# Shaping a nanobody against a cyanobacterial EF-hand protein

The target, an EF-hand domain-containing protein from Cyanophyceae: MATEQELRSLFDKLDRDQDGKVSLNDIFLSPGLSTIILLETSTNTPQELLAQSNLDKNDSITYEELKKVVKKAGNLT

The starting nanobody: EVQLVESGGGLVQPGGSLTLSCAASGSDFSSAAMAWYRQAPGKKRELVAGILANGYRIYMDSVKGRFTISRDNAKNSVYLQMNSLRAEDTAVYYCTAVVPLGGPYNYKKYWGQGTLVTVSS

Structure prediction before any mutation:
Amino acid sequence: MATEQELRSLFDKLDRDQDGKVSLNDIFLSPGLSTIILLETSTNTPQELLAQSNLDKNDSITYEELKKVVKKAGNLT
Amino acid sequence: EVQLVESGGGLVQPGGSLTLSCAASGSDFSSAAMAWYRQAPGKKRELVAGILANGYRIYMDSVKGRFTISRDNAKNSVYLQMNSLRAEDTAVYYCTAVVPLGGPYNYKKYWGQGTLVTVSS
């Protein structure tokens, strides 16, 4: 992913308790993360991305899980 | 109504240069992330270069050192300077913007209609 360094940096800032997980709700409250995520994917809205990934806004994910979701959504044809 | 209009595409020889422009209207894009995508026939659309609202620039590996993205917020415009062009750069290039619209989950991605770049002898 072309944005990986910035994406990782912003994710880590949201992981305040350093347990390696951040809720999708908190991710999409962040304009910095949200614009990067949507820029890297073929989806046009956060709701579309969550639906394609079978994720709920209240789910928590790791950085590696987020990276996989974004990479898969960016590789759709 | 938001519109993104690309220009600057054309036919160029290998090793040549082009500058693509994208004029945005219908909203304030100073808080948007802006990017160029491209799609060659029979291939998936791929992110070429992006510029975030904070000025951070991203490039796909194959264009690093050859392409430069820039923005002019006063003109609501983003540019792609393409140097050392190769046949593999032949594609329709699309401008895109991810715009925060206010509040959580309120983001939208907009696409231009595309401008064709052909790199051929």
């Amino acid at each position: 992913m072309a944005t990986e360094q910035e994406l990782r940096s912003l994710f880590d800032k949201l992981d305040r308790d350093q347990d390696g997980k951040v809720s999708l709700n908190d991710i999409f409250l962040s304009p910095g993360l949200s614009t990067i995520i949507l820029l890297e994917t073929s989806t046009n809205t956060p709701q579309e991305l969550l639906a394609q990934s079978n994720l709920d806004k209240n789910d928590s994910i790791t950085y590696e899980e987020l990276k996989k979701v974004v990479k898969k959504a960016g590789n759709l044809t | 109504e938001v519109q993104l209009v690309e220009s600057g595409g054309g036919l160029v020889q290998p090793g040549g240069s082009l500058t693509l422009s994208c004029a945005a209207s219908g909203s304030d894009f100073s808080s948007a992330a802006m990017a160029w995508y491209r799609q060659a026939p029979g291939k998936k659309r791929e992110l070429v270069a992006g510029i975030l609202a904070n000025g951070y620039r991203i490039y796909m590996d194959s264009v690093k050192g050859r392409f430069t993205i820039s923005r002019d917020n006063a003109k609501n415009s983003v540019y792609l300077q393409m140097n050392s062009l190769r046949a593999e750069d032949t594609a329709v290039y699309y401008c895109t913007a991810v715009v925060p619209l206010g509040g959580p989950y309120n983001y939208k991605k907009y696409w231009g209609q595309g401008t064709l770049v052909t790199v051929s002898s």

The site centers on a target helix carrying S34, T35, L38 and L39, along with the loop after it and the target's N-terminus. Numbering runs sequentially along each chain, with no antibody scheme. All structures here, and all gains or losses in binding, are computed rather than measured. Each trial mutates the working design, the best so far, and is compared with it.

## CDR3 and the target's central helix

Trial 1 makes T96I and K108N in CDR3, where T96 grazes target L39 and K108 grazes target N44. With both made, recognition is predicted to stay about the same, so neither is kept. I96 remains marginal and N108 has no steady partner, suggesting that neither position contributes much here.

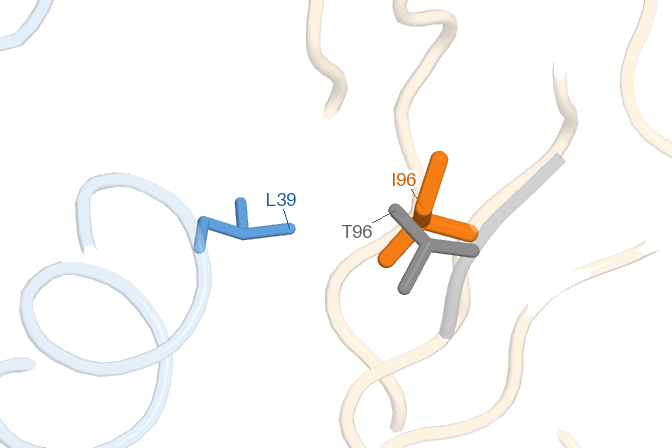
T96I beside target L39, with the old side chain gray, the new one orange and the target blue. Dashes in these pictures mark polar contacts in a single prediction; the text goes by what most predictions agree on, which may be fewer bonds.

Trial 2 combines Y56F and Y107Q. Y56 rests against target E6, while Y107 spans target P31, S34, T35, L38 and P46. According to the prediction, the pair holds the target less well. F56 still meets E6. Q107 hydrogen-bonds to S34 and T35 but leaves both prolines, so polar bonds may be a poor trade for a broad ring.

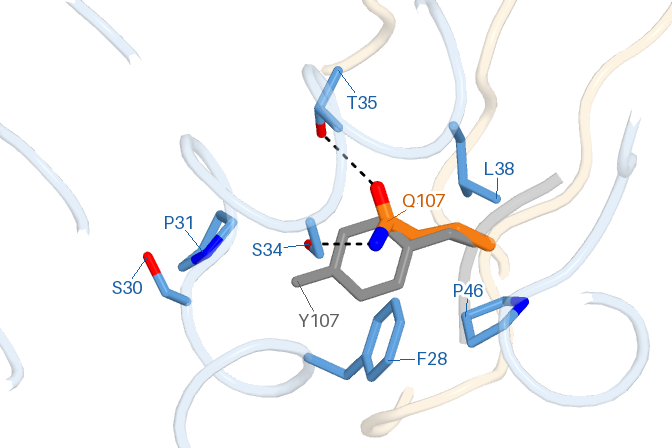
Y107Q among target P31, S34, T35, L38 and P46.

Trial 3 makes Y105H and K109Y. Y105 touches target N25, F28, P46 and K57, while K109 hydrogen-bonds to the backbone of target L38 and T41. The pair is worth a look for its predicted effect: far weaker binding. The variant cannot be placed reliably. Losing lysine's bonds to backbone carbonyls could matter, though either mutation may be responsible.

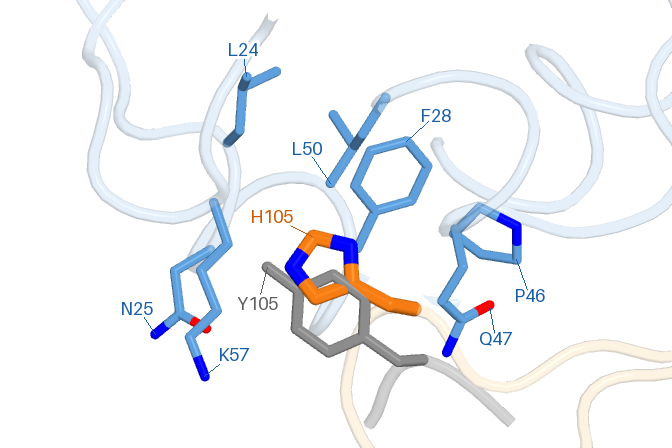
Y105H laid onto the working design's pose, near target N25, F28, P46 and K57.

## CDR2, the target's N-terminus and the CDR3 tip

Trial 4 makes L52W and Y56H, at residues touching target I36 and E6 respectively. Should both be made, recognition is expected to deteriorate. W52 additionally reaches target T3, E6 and L39, and H56 keeps E6, but binder P100 leaves target T35. The extra bulk may shift the nanobody, or histidine may replace tyrosine poorly.

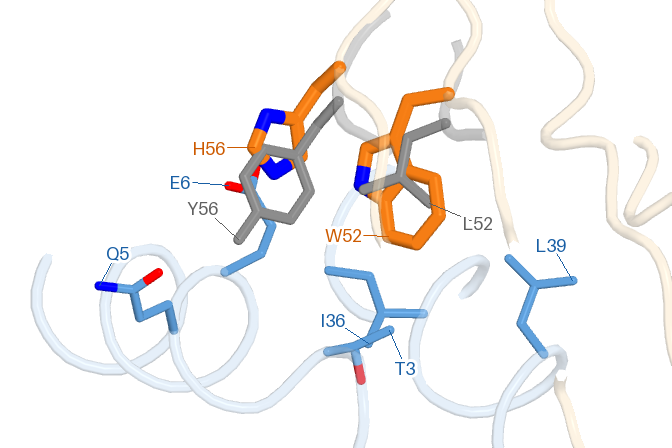
L52W and Y56H with target T3, E6, I36 and L39.

Trial 5 pairs N54D with R57L. N54 only brushes target E6, and R57 has no lasting target contact. The prediction has the binder holding on about as well as before, and the working design stays. D54 puts a negative charge near E6, apparently tolerable at the rim.

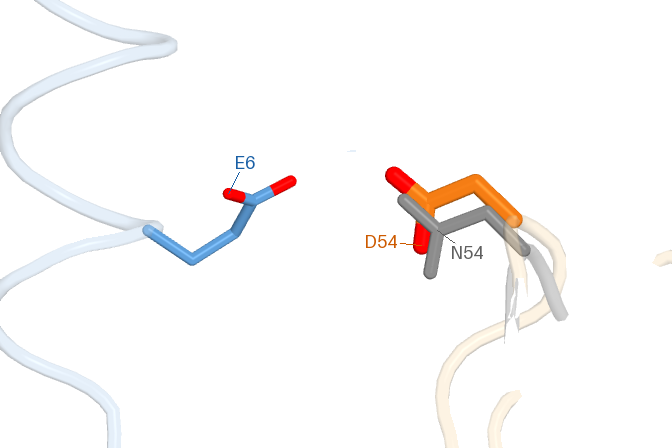
N54D next to target E6.

Trial 6 makes I58Y, where isoleucine lies against target A2 and T3, and repeats Y105H beside target N25 and F28. This combination sharply impairs computed binding and yields no dependable structure. Y105H is common to two large losses, but is never tested alone.

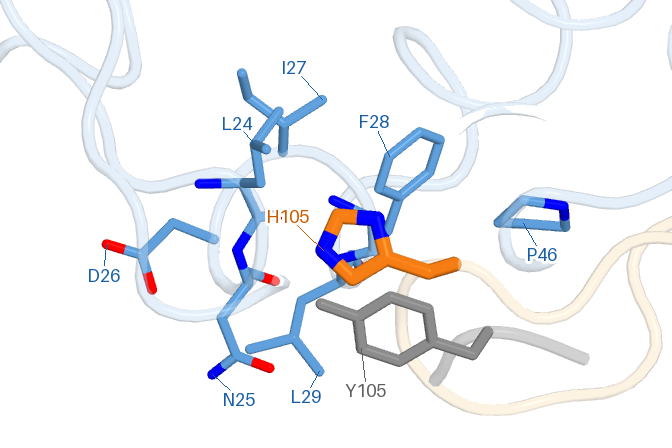
Y105H overlaid on the working design's pose, near target N25, F28, L29 and P46.

Trial 7 combines A35G, at the alanine facing target L39, with Y105K, at the tyrosine against target N25 and F28. With these in place, recognition is predicted to fall steeply. No trustworthy placement emerges, so contacts cannot separate the missing methyl group from the added charge.

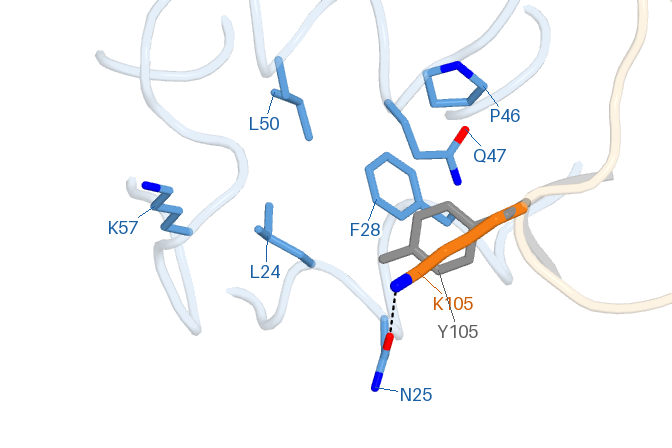
Y105K with target N25, F28, P46 and K57.

Trial 8 makes A35V and Y56H, opposite target L39 and E6 respectively. According to the prediction, the binder's hold weakens. V35 still meets L39, but H56 hardly reaches E6. The shorter ring may cover that surface poorly, or valine may crowd the helix.

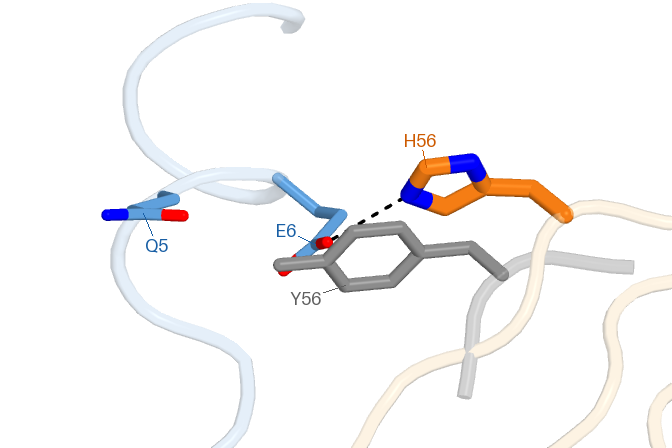
Y56H beside target Q5 and E6.

## Along the helix and its flanking loops

Trial 9 makes I58M and Y107W, still on the starting sequence. I58 touches target A2 and T3, and Y107 covers target P31, S34, T35, L38 and P46. The pair merits a look because it improves predicted binding, and it becomes the working design. M58 now touches target M1, A2 and L39, while W107 keeps the tyrosine's partners except L38. Binder L47 also settles against M1 and L39. A flexible methionine and a broader ring may both fit these largely nonpolar surfaces better.

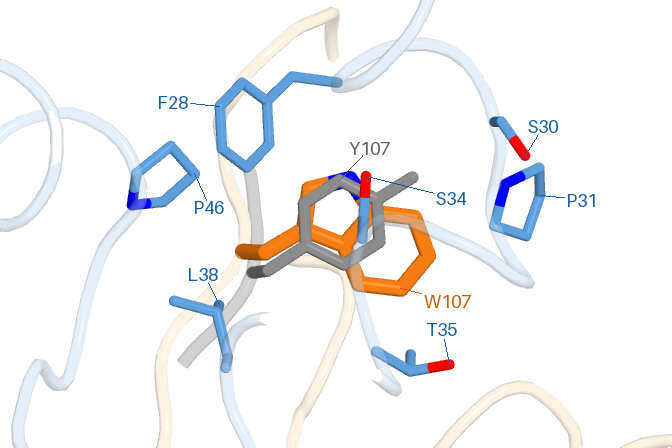
Y107W among target F28, P31, S34, T35 and P46.

Trial 10 makes K108Y and K109S. K108 now leans on target T45, and K109 hydrogen-bonds to the backbone of target L38, T41 and T43. Should both lysines go, recognition is expected to deteriorate badly. The bound arrangement is uncertain, but serine is probably too short to reach those carbonyls. As in trial 3, a large loss accompanies replacing K109.

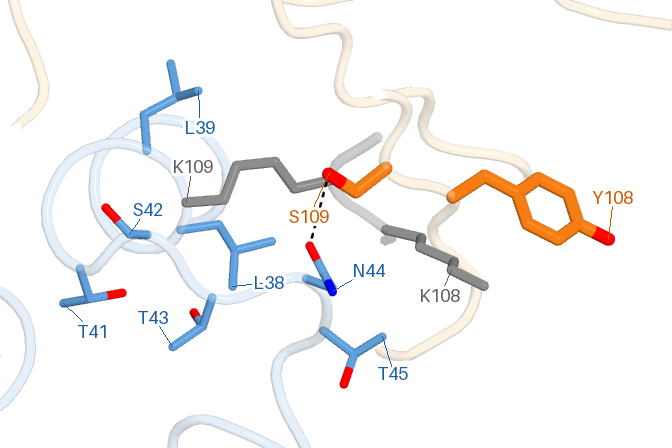
K109S and K108Y with target L38, T41, T43, N44 and T45.

Trial 11 combines A35V and V98F. Both original residues touch target L39, and V98 also meets target T35 and L38. The prediction makes this binder far worse at holding the target, with no clear docking position. Enlarging two side chains around the same leucine plausibly leaves too little room.

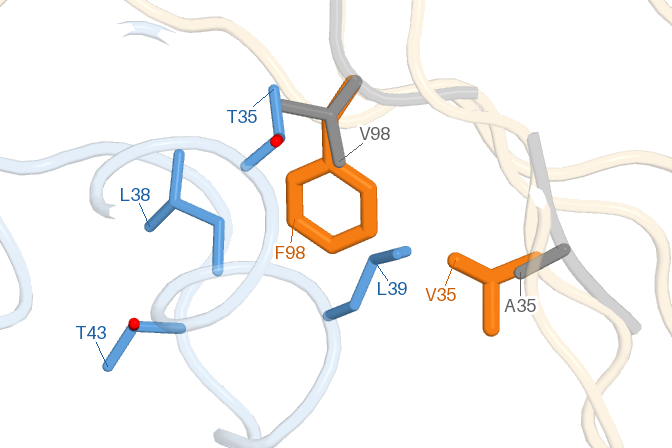
V98F and A35V laid onto the working design's pose, against target T35, L38 and L39.

Trial 12 makes S31K and Y105G. S31 has no steady partner, while Y105 lies against target N25, F28 and K57. The pair is notable for a large gain in predicted binding, and both mutations are carried forward. K31 stays free, G105 only skims target F28, L29 and P46, and binder P104 leaves L29. Contacts do not explain the gain. Glycine might let CDR3 adopt a shape that tyrosine, histidine and lysine disfavor, though K31's charge could also contribute.

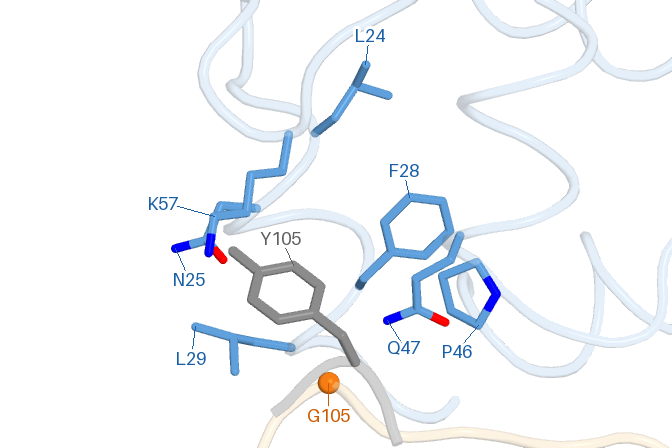
Y105G near target N25, F28, L29, P46 and K57.

Trial 13 makes W107L and K108Q. W107 covers target P31, S34, T35 and P46 and now hydrogen-bonds to the backbone of target F28, while K108 touches target T45. With both changed, recognition is predicted to drop sharply. L107 gains target L38 but loses P31 and the F28 bond, and Q108 makes only glancing contact. Leucine lacks tryptophan's flat face and ring NH, which may account for the loss.

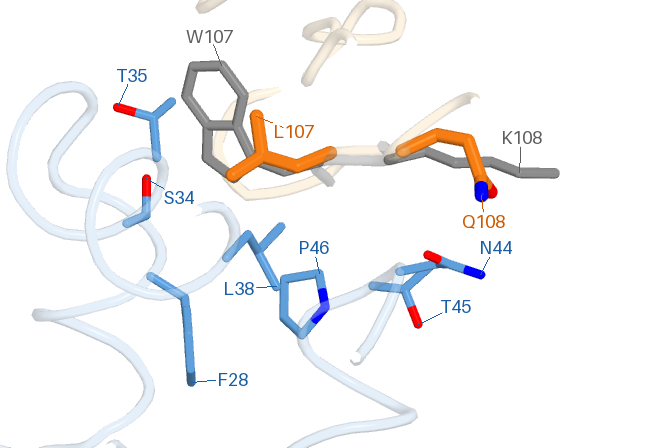
W107L and K108Q with target F28, S34, T35, L38, T45 and P46.

## Around target L39 and out to the edges

Trial 14 pairs A35S with Y56W. A35 meets target L39, while Y56 now touches target A2 and E6 and hydrogen-bonds to the backbone of target T3. According to the prediction, the binder holds less well. S35 scarcely reaches L39, and W56 keeps only E6. A polar serine beside leucine and the loss of tyrosine's hydroxyl are both plausible costs.

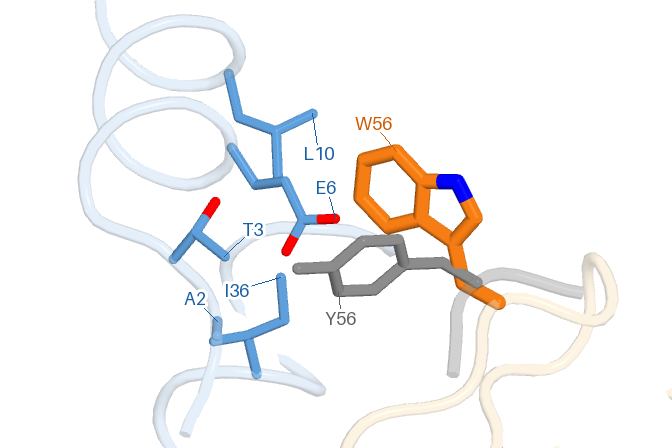
Y56W with target A2, T3 and E6.

Trial 15 makes P100L and K108R. P100 has no stable target contact at this stage, and K108 rests on target T45. The pair deserves a look because computed binding improves, and both mutations join the working design. L100 remains unengaged, R108 keeps T45, and binder K44 gains a hydrogen bond to the backbone of target T77. Local contacts offer little explanation, so a subtle change in loop shape or docking angle may be involved.

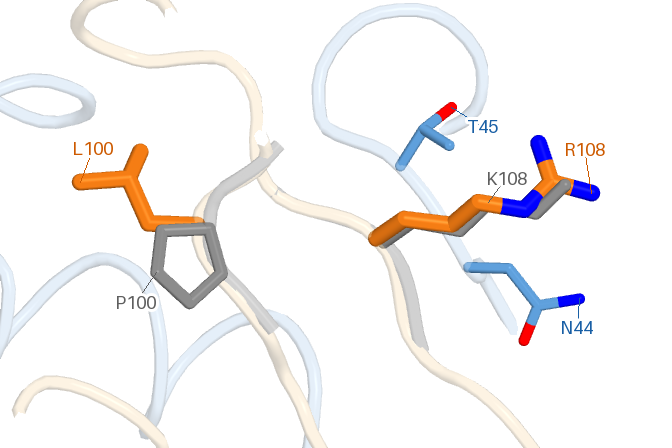
K108R and P100L, shown with target N44 and T45.

Trial 16 makes Y56R and T96Y. Y56 touches target A2 and E6 and hydrogen-bonds to target T3, while T96 grazes target L39. Should both be made, recognition is expected to worsen greatly. No reliable complex results. Arginine might in principle pair with E6, but losing the ring at 56 or adding bulk at 96 could outweigh that.

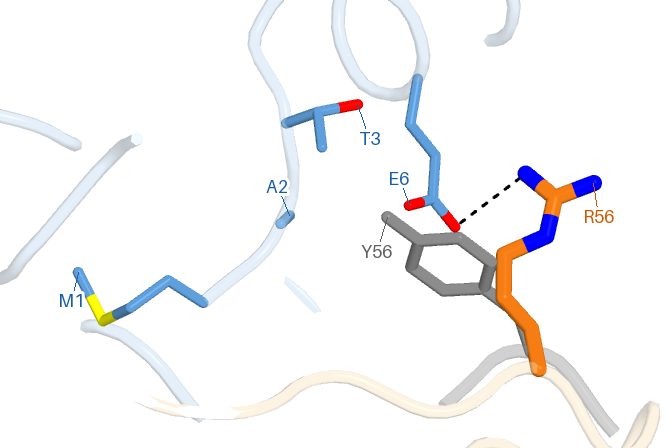
Y56R near target M1, A2, T3 and E6.

Trial 17 combines A35L, at the alanine against target L39, with Y59I, at a tyrosine that brushes target M1. The predicted hold is far weaker, and the working design stands. With the placement unresolved, crowding between L35 and target L39 is only a likely guess.

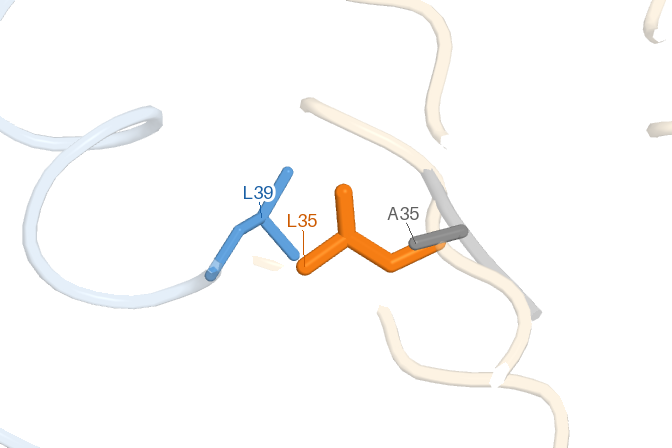
A35L superimposed on the working design's pose, beside target L39.

## The whole interface

The best design comes from trial 15 and carries S31K, I58M, P100L, Y105G, W107 in place of Y107, and K108R. It is predicted to bind far better than the start, with a confidently modelled interface.

Its sequence: EVQLVESGGGLVQPGGSLTLSCAASGSDFSKAAMAWYRQAPGKKRELVAGILANGYRMYMDSVKGRFTISRDNAKNSVYLQMNSLRAEDTAVYYCTAVVLLGGPGNWRKYWGQGTLVTVSS

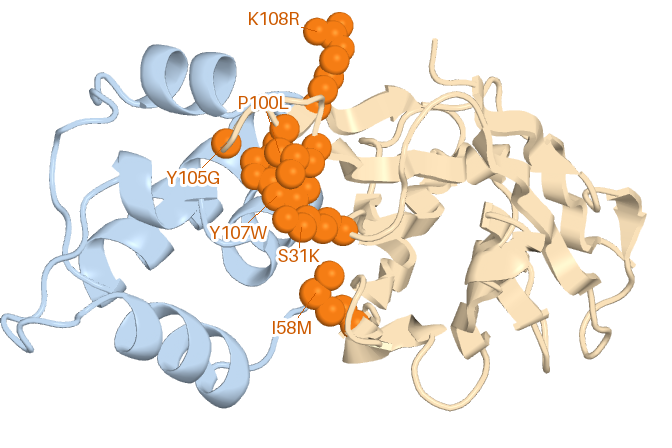
The final complex, with the target pale blue, the binder pale orange and side chains that differ from the start as orange spheres.

Because mutations come in pairs, preferences at single positions remain inferences. Against target T35, L38 and L39, the predictions favor compact nonpolar side chains, supplied by binder A35 and V98. Beside them, they favor a broad aromatic at binder 107, where tryptophan covers target P31 and P46 and hydrogen-bonds to the F28 backbone. Binder K109 offers the reach and charge suited to the backbone carbonyls at the helix's end.

At the target's N-terminus, the predictions favor tyrosine at binder 56, with both ring and hydroxyl, and a flexible methionine at 58. Glycine at binder 105 and arginine at 108 each accompany a gain, and the glycine shows that a side chain with many contacts can still be dispensable.

The predictions argue against crowding target L39, changing binder A35 or Y56, shrinking the ring at 107, replacing K109, or putting histidine or lysine at 105.